Fitting a nanobody to a sheet edged with prolines

A beta sheet bordered by proline-rich loops is an awkward surface to bind. Many of its backbone hydrogen bonds are already taken, and proline has no amide hydrogen to offer. A binder has to cover the exposed nonpolar side chains while accommodating the polar groups scattered among them. That is the problem posed here by a DUF3224 domain-containing protein from Actinomycetes.

The target sequence is: MGKTATGTMKWEPWQPQPYAVQDGGPVLSRGTVVNHYTGDLVATGALECLVLTEADGTSPFQGLERVTGSLDGRQGSFVFRLDGVVRPGTAEATLTVVPDSGTGDLKGLRGEARYTSGNVGPDGHAEFTFEYELD

The starting nanobody is: QVQLQESGGGLVQPGGSLRLSCAASGSTFPADYMGWYRQAPGKQRELVAAILVTGVTYYADSVKGRFTISRDNAKNTVYLQMNSLKPEDTAVYYCTAFYGGLLQFYWGQGTQVTVSS

Co-folded model of the target and the binder:
Amino acid sequence: MGKTATGTMKWEPWQPQPYAVQDGGPVLSRGTVVNHYTGDLVATGALECLVLTEADGTSPFQGLERVTGSLDGRQGSFVFRLDGVVRPGTAEATLTVVPDSGTGDLKGLRGEARYTSGNVGPDGHAEFTFEYELD
Amino acid sequence: QVQLQESGGGLVQPGGSLRLSCAASGSTFPADYMGWYRQAPGKQRELVAAILVTGVTYYADSVKGRFTISRDNAKNTVYLQMNSLKPEDTAVYYCTAFYGGLLQFYWGQGTQVTVSS
Repeated sequence: MGKTATGTMKWEPWQPQPYAVQDGGPVLSRGTVVNHYTGDLVATGALECLVLTEADGTSPFQGLERVTGSLDGRQGSFVFRLDGVVRPGTAEATLTVVPDSGTGDLKGLRGEARYTSGNVGPDGHAEFTFEYELD
Repeated sequence: QVQLQESGGGLVQPGGSLRLSCAASGSTFPADYMGWYRQAPGKQRELVAAILVTGVTYYADSVKGRFTISRDNAKNTVYLQMNSLKPEDTAVYYCTAFYGGLLQFYWGQGTQVTVSS
């Protein structure tokens, strides 16, 4: 049976790049952020994602995040695949460990995490839960 | 550190007009999305109108035909022209902006609009 890790995550922009303006329709952009995890996961994550912003502000995104740090005291790195949505006032995402991406004491890591935030302003943060197993 | 500053609120009689402005500072490129929400006493904050950097607009049904949103991408500024104002338009109006590269929504402090005889 797997283990559960919980905590919080704050994010900050990292090297943002302008994206080409598109004629009509929703806006495609490239998000680059650093995620700072605390709690049972103490780590930094470098996230690269594509974000699609619709006219009502709903902004689905998908990306990959390399996470480096300590999970329940085990040191290493791994990659999350993210699928999420940012809306005015809320954010949520499902994160899946990419198979065979774990290093160090996290070799063989597999699992799924989820985060939610109800205040996505510059002082906001997300609560996360991470259900995982190690080989 | 993106900051939003609203202006243009005030007291107006029914049938009157107001023009709200909101300028975004702290970024070298335009927001992907800028919009206006409003919150009346005892009510939840609701989306009024929004505009993408591409010029695509959204309007709530309650304001369609009376309000017009526009933006100046070079100034990072969004405008809301409010015509034919009604007492039910009374609320605090909040500007918001989203930058996909930052994955964050930013909010202004709000400006009061009061429609009363």

Residues are numbered sequentially along each chain, without an antibody numbering scheme. Every structure here, and every gain, loss or tie, is estimated by computation rather than measured. Each mutant carries one edit to the best design so far, which at first is the starting nanobody.

The first mutant changes Phe98 to Leu in the binder's CDR3, where the ring rests on the target's Val51, Thr53, Ser59 and Val86. It underperforms badly in silico. No reliable binding arrangement emerges, so its contacts are unknown. Leucine is still hydrophobic, but it probably cannot span this patch of sheet as a broad ring does.

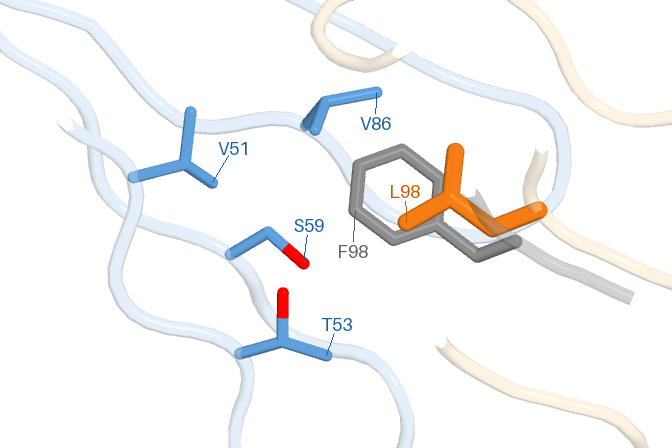
Phe98 to Leu beside target Val51, Thr53, Ser59 and Val86, with the old side chain gray, the new one orange and the target's residues blue. These views use one predicted model apiece and draw its polar contacts as dashes; the description keeps to bonds found in a majority of the models.

Also in CDR3, Leu103 to Gln alters a residue that nestles among the target's Val33, Cys49, Val51 and Phe61 while its backbone hydrogen bonds to target Trp11. In silico, this mutant underperforms by a wide margin, and the model cannot place it with confidence. Burying an amide in such oily surroundings likely costs hydrogen bonds to water that nothing replaces.

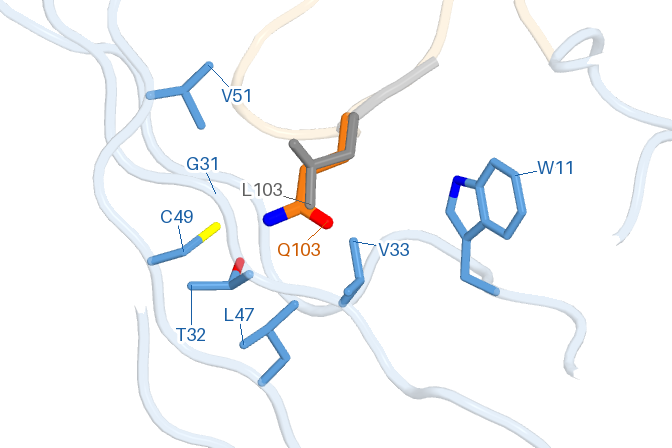
Leu103 to Gln, laid onto the earlier pose, near target Trp11, Val33, Cys49 and Val51.

Phe98 to His puts a different ring at the position covering target Val51, Thr53, Ser59 and Val86. The mutant heavily underperforms the starting design in silico, with its docking left uncertain. Histidine is flat but smaller and more polar. Together with the leucine result, this suggests that the patch needs both breadth and a nonpolar face.

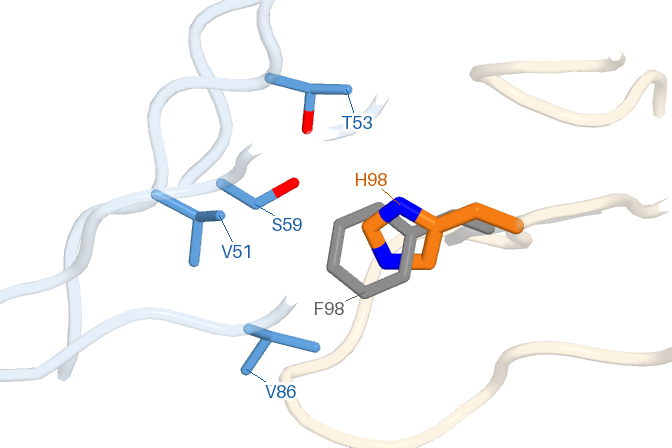
Phe98 to His beside target Val51, Thr53, Ser59 and Val86.

Further along CDR3, Phe105 to Leu replaces a ring that lies against the target's Val86, Arg87, Pro88 and Val120. The result is severe underperformance in silico and no trustworthy complex. Aromatic faces stack well on proline, and leucine may be too small to bridge from target Pro88 to Val120.

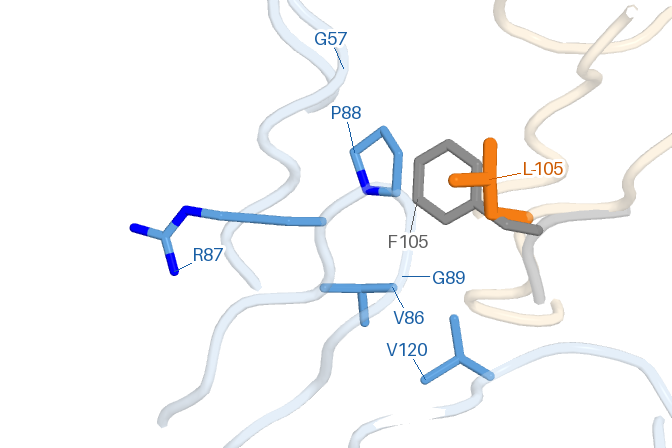
Leu replacing Phe105, laid onto the earlier pose, near target Val86, Arg87, Pro88 and Val120.

In CDR2, Leu52 to Ala trims a side chain that touches the target's Val27, Glu54 and Ala55. This design underperforms sharply in silico and finds no convincing placement. A lone methyl group would presumably leave a gap where leucine reaches across to the target's strand.

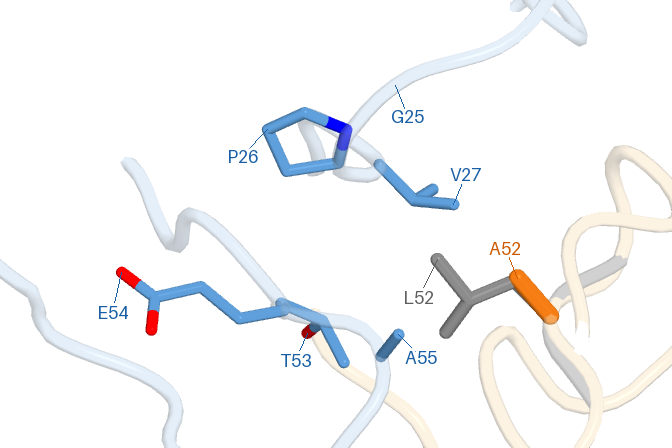
Leu52 to Ala, laid onto the earlier pose, near target Val27, Glu54 and Ala55.

Val56 to Ile adds a carbon to a CDR2 residue that meets the target's loop at Gly24. The mutant performs about the same in silico, so valine stays. Isoleucine touches the same glycine and gains no new partner, suggesting that this edge has room for the extra carbon but little use for it.

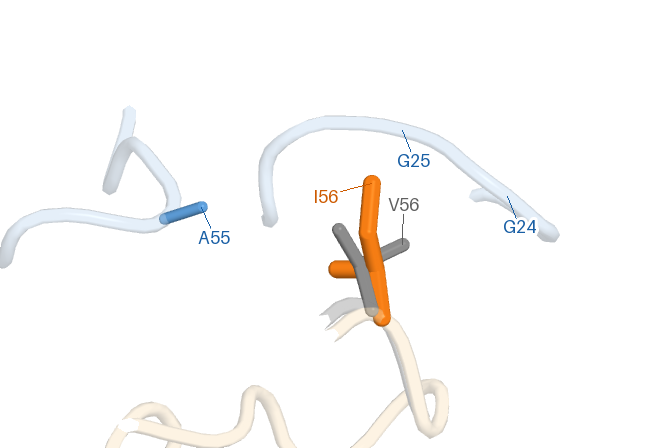
Val56 to Ile near target Gly24, Gly25 and Ala55.

Tyr106 to Pro edits the end of CDR3, where the tyrosine leans on target Pro122. In silico the mutant underperforms greatly, and its position on the target is unresolved. Proline removes the aromatic ring, removes a backbone hydrogen bond donor and restricts the chain next to the binder's Phe105. Any of these could be responsible.

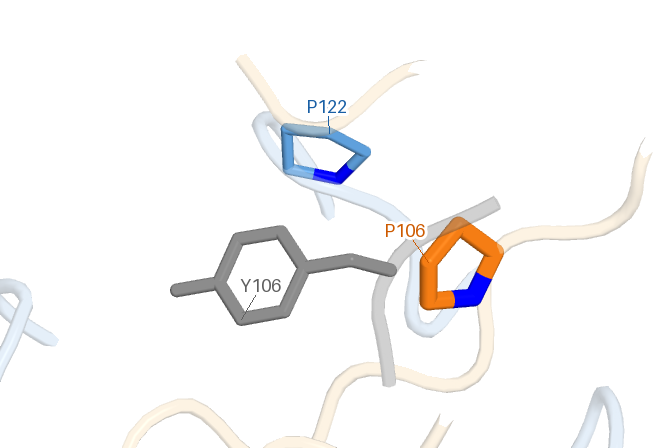
Tyr106 to Pro beside target Pro122.

Leu103 to Asp places a carboxylate where leucine sits among target Val33, Cys49, Val51 and Phe61. It underperforms drastically in silico, without a dependable model of the complex. Charge is even harder to bury than glutamine's neutral amide, and both results point to a pocket that wants hydrocarbon.

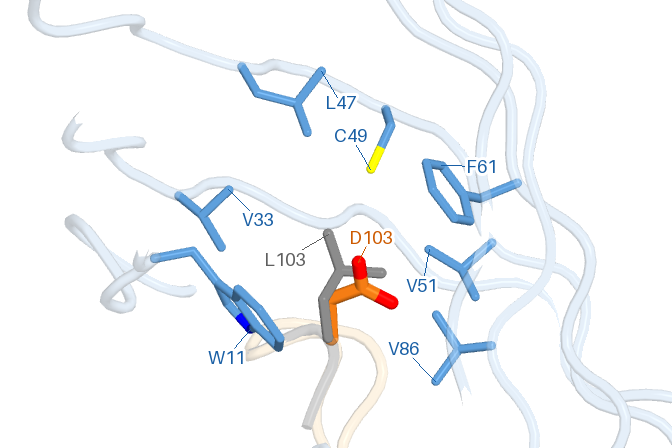
Leu103 to Asp, laid onto the earlier pose, near target Val33, Cys49, Val51 and Phe61.

In CDR1, Phe29 to Ser removes a ring that lies over the target's Pro16 and Pro18. This mutant underperforms in silico, plainly but not drastically. Serine makes no consistent contact with the target. Elsewhere, the binder's Thr54 gains a hydrogen bond to the backbone of target Gly25, and the binder's Val56 also reaches that glycine. These additions apparently do not make up for uncovering the prolines.

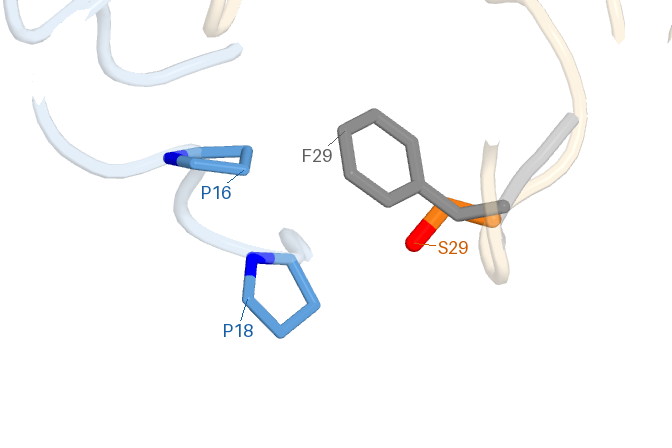
Phe29 to Ser near target Pro16 and Pro18.

Gly101 to Leu adds a side chain where CDR3 forms a backbone-to-backbone hydrogen bond with target Thr32. A large underperformance follows in silico, and the binding geometry becomes uncertain. Glycine permits a close approach and unusual backbone angles, so leucine may either crowd the target or force the loop into another shape.

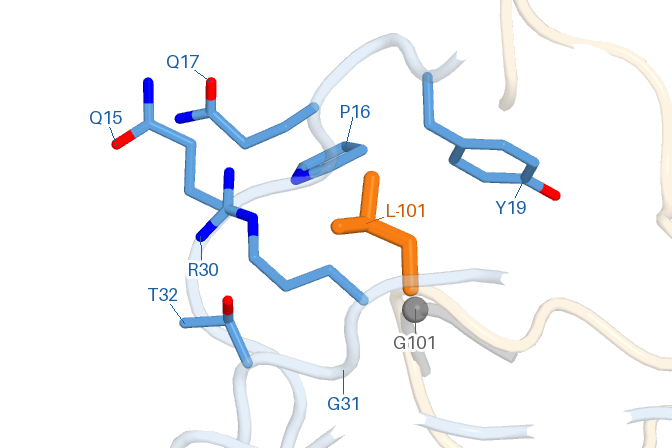
Gly101 to Leu near target Pro16, Arg30, Gly31 and Thr32.

Leu52 to Asn puts a polar group of roughly similar size at the CDR2 contact with target Val27, Glu54 and Ala55. The mutant underperforms markedly in silico and yields no credible docked structure. Since alanine also fares poorly here, the position seems to need bulk and nonpolar character together.

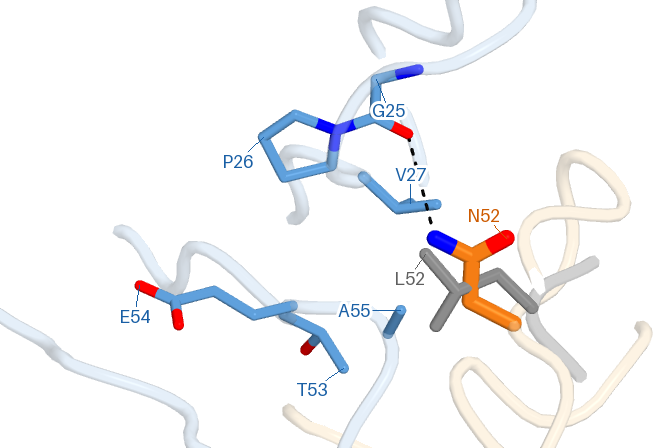
Leu52 to Asn near target Val27, Glu54 and Ala55.

Tyr33 to Phe takes the hydroxyl off a CDR1 ring that contacts the target's Thr53, Asp56 and Gly57. This mutant outperforms the starting nanobody in silico and becomes the best design so far, so Phe33 is carried forward. The ring keeps target Asp56 and Gly57 but trades Thr53 for Ala55, while the binder's Gln104 picks up target Gly121. The hydroxyl had no evident hydrogen bond to the target, so removing it may spare the cost of burying a polar group and let the ring settle differently.

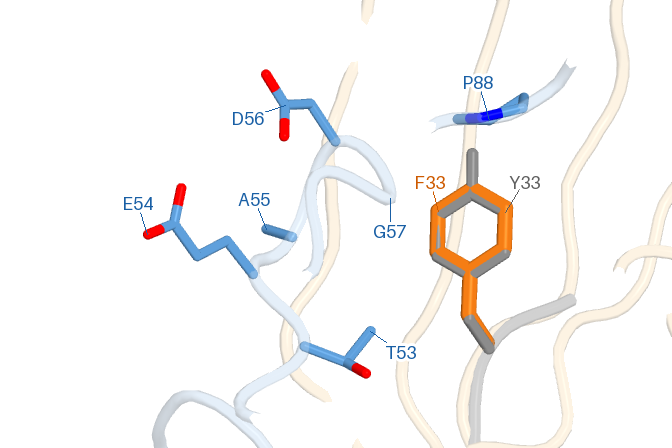
Tyr33 to Phe near target Thr53, Ala55, Asp56 and Gly57.

Next door, Asp32 to Tyr enlarges a residue that touches target Val27 and, in the starting design, also hydrogen bonded to target Ser29. Against the Phe33 design, it underperforms steeply in silico, and no clear binding mode is found. A ring might seem a good partner for valine, but there may be too little space for one. Losing the charge could also matter.

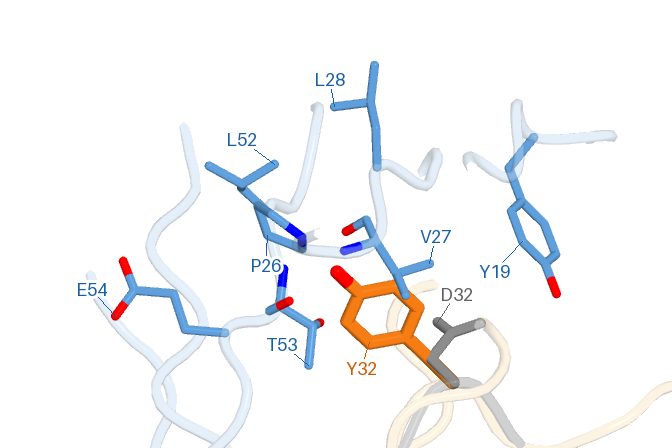
Asp32 to Tyr, laid onto the earlier pose, near target Pro26, Val27 and Leu28.

Gly100 to His edits a CDR3 residue that only grazes the target's Ser29, Arg30, Gly31 and Val51. In silico this one underperforms by a long way, with no settled position on the target. Light contact need not mean free space. The glycine may lie too close to the sheet to accept a ring, or it may supply a bend that the loop needs.

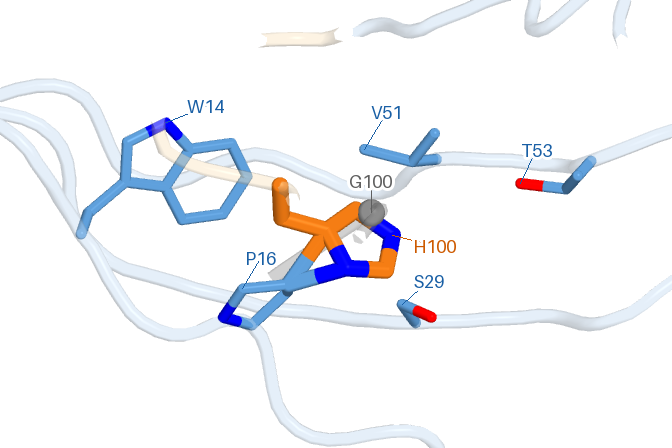
Gly100 to His near target Trp14, Pro16, Ser29 and Val51.

In the binder's CDR2, Thr57 to Pro changes a residue that just brushes target Ala55. The mutant roughly ties with the best design so far in silico, and threonine is kept. Proline makes the same faint contact, so this position probably contributes little to the interface, and its backbone appears to tolerate the constraint.

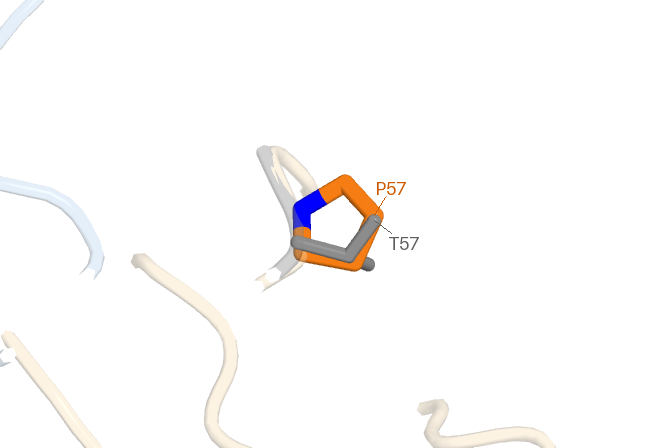
Thr57 to Pro, with no target residue close enough to be drawn.

Asp32 to Trp brings the largest side chain to the binder's contact with target Val27. It substantially underperforms in silico, leaving the complex poorly defined. With tyrosine giving the same result, crowding is a reasonable explanation, although neither mutant separates added bulk from the loss of the carboxylate.

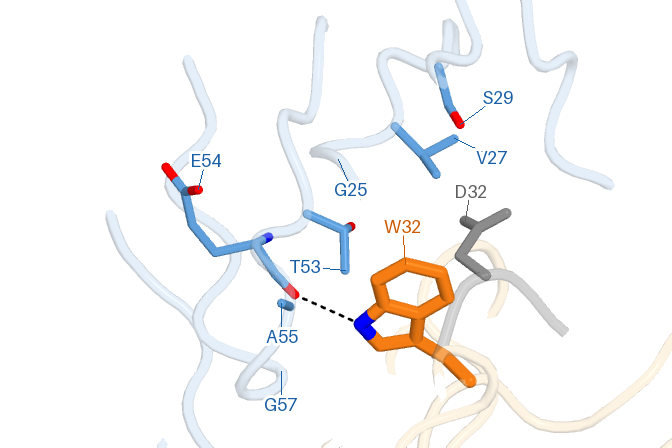
Asp32 to Trp near target Val27, Ser29, Thr53 and Glu54.

Leu102 to Met swaps a branched side chain for an unbranched one where CDR3 meets the target's Pro13 and Pro16. In silico it outperforms the Phe33 design, and the best design so far now carries both Phe33 and Met102. Methionine touches the same prolines, and the binder's Phe29 regains a contact with target Pro16 that it had at the start. The contacts alone do not fully explain the gain, but a flexible, sulfur-containing chain may mold better to the proline rings.

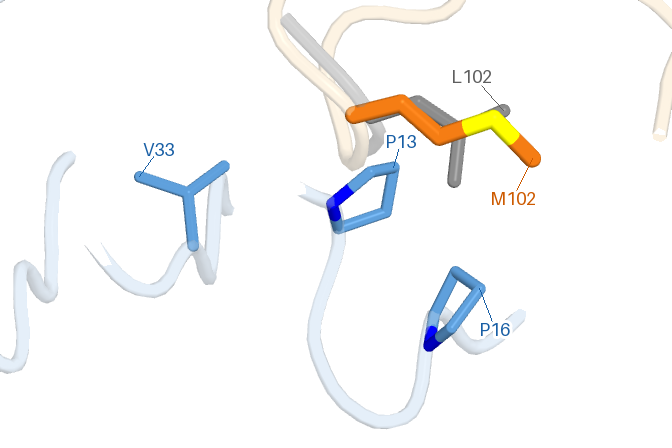
Leu102 to Met near target Pro13, Pro16 and Val33.

Phe105 to Leu is now tried on this background, where the ring still covers target Val86, Arg87, Pro88 and Val120, and the residue's backbone also hydrogen bonds to that of Val120. As before, the mutant underperforms severely in silico and cannot be placed reliably. Leucine could in principle make the same backbone bond, so the repeated result points to the ring itself.

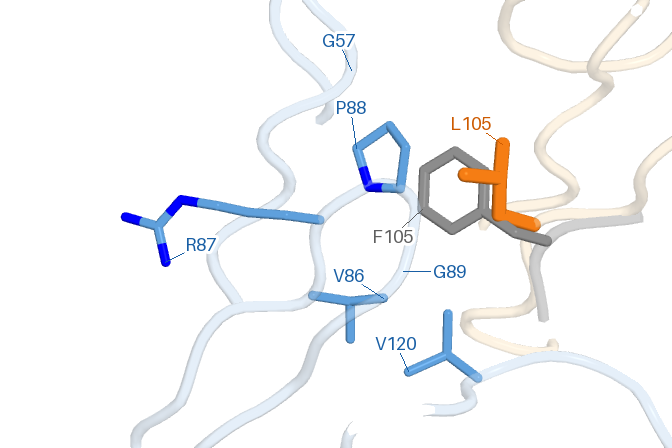
Leu replacing Phe105 in the Phe33 and Met102 design, laid onto the earlier pose, near target Val86, Arg87, Pro88 and Val120.

The best design overall combines Tyr33 to Phe with Leu102 to Met. It far outperforms the starting nanobody in silico, and its interface is predicted with confidence.

Its sequence is: QVQLQESGGGLVQPGGSLRLSCAASGSTFPADFMGWYRQAPGKQRELVAAILVTGVTYYADSVKGRFTISRDNAKNTVYLQMNSLKPEDTAVYYCTAFYGGMLQFYWGQGTQVTVSS

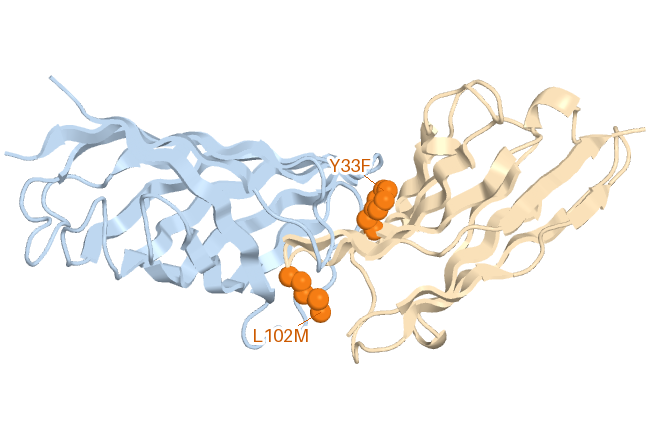
The final complex, with the target pale blue, the binder pale orange and the side chains of Phe33 and Met102 as orange spheres.

The predictions favor a binder that covers this target with closely fitted nonpolar side chains, led by CDR3. Phe98 spreads over the sheet around target Val51 and Val86, Leu103 fills the pocket lined by target Val33, Cys49, Val51 and Phe61, and Phe105 bridges target Pro88 and Val120. In CDR2, Leu52 supplies nonpolar bulk against target Val27 and Ala55, and in CDR1 phenylalanine is preferred to tyrosine at position 33. The target's prolines are well served by the binder's Phe29, Met102 and Tyr106, while backbone hydrogen bonds from binder positions 101, 103 and 105 tie the loop down.

The same predictions argue against polar or charged replacements at binder positions 52, 98 and 103, smaller side chains at 29, 52, 98 and 105, large rings in place of Asp32, and proline at 106. They favor keeping the binder's Gly100 and Gly101, where bulky replacements fare poorly. Binder positions 56 and 57 appear more forgiving, though the edits tried there bring no predicted benefit.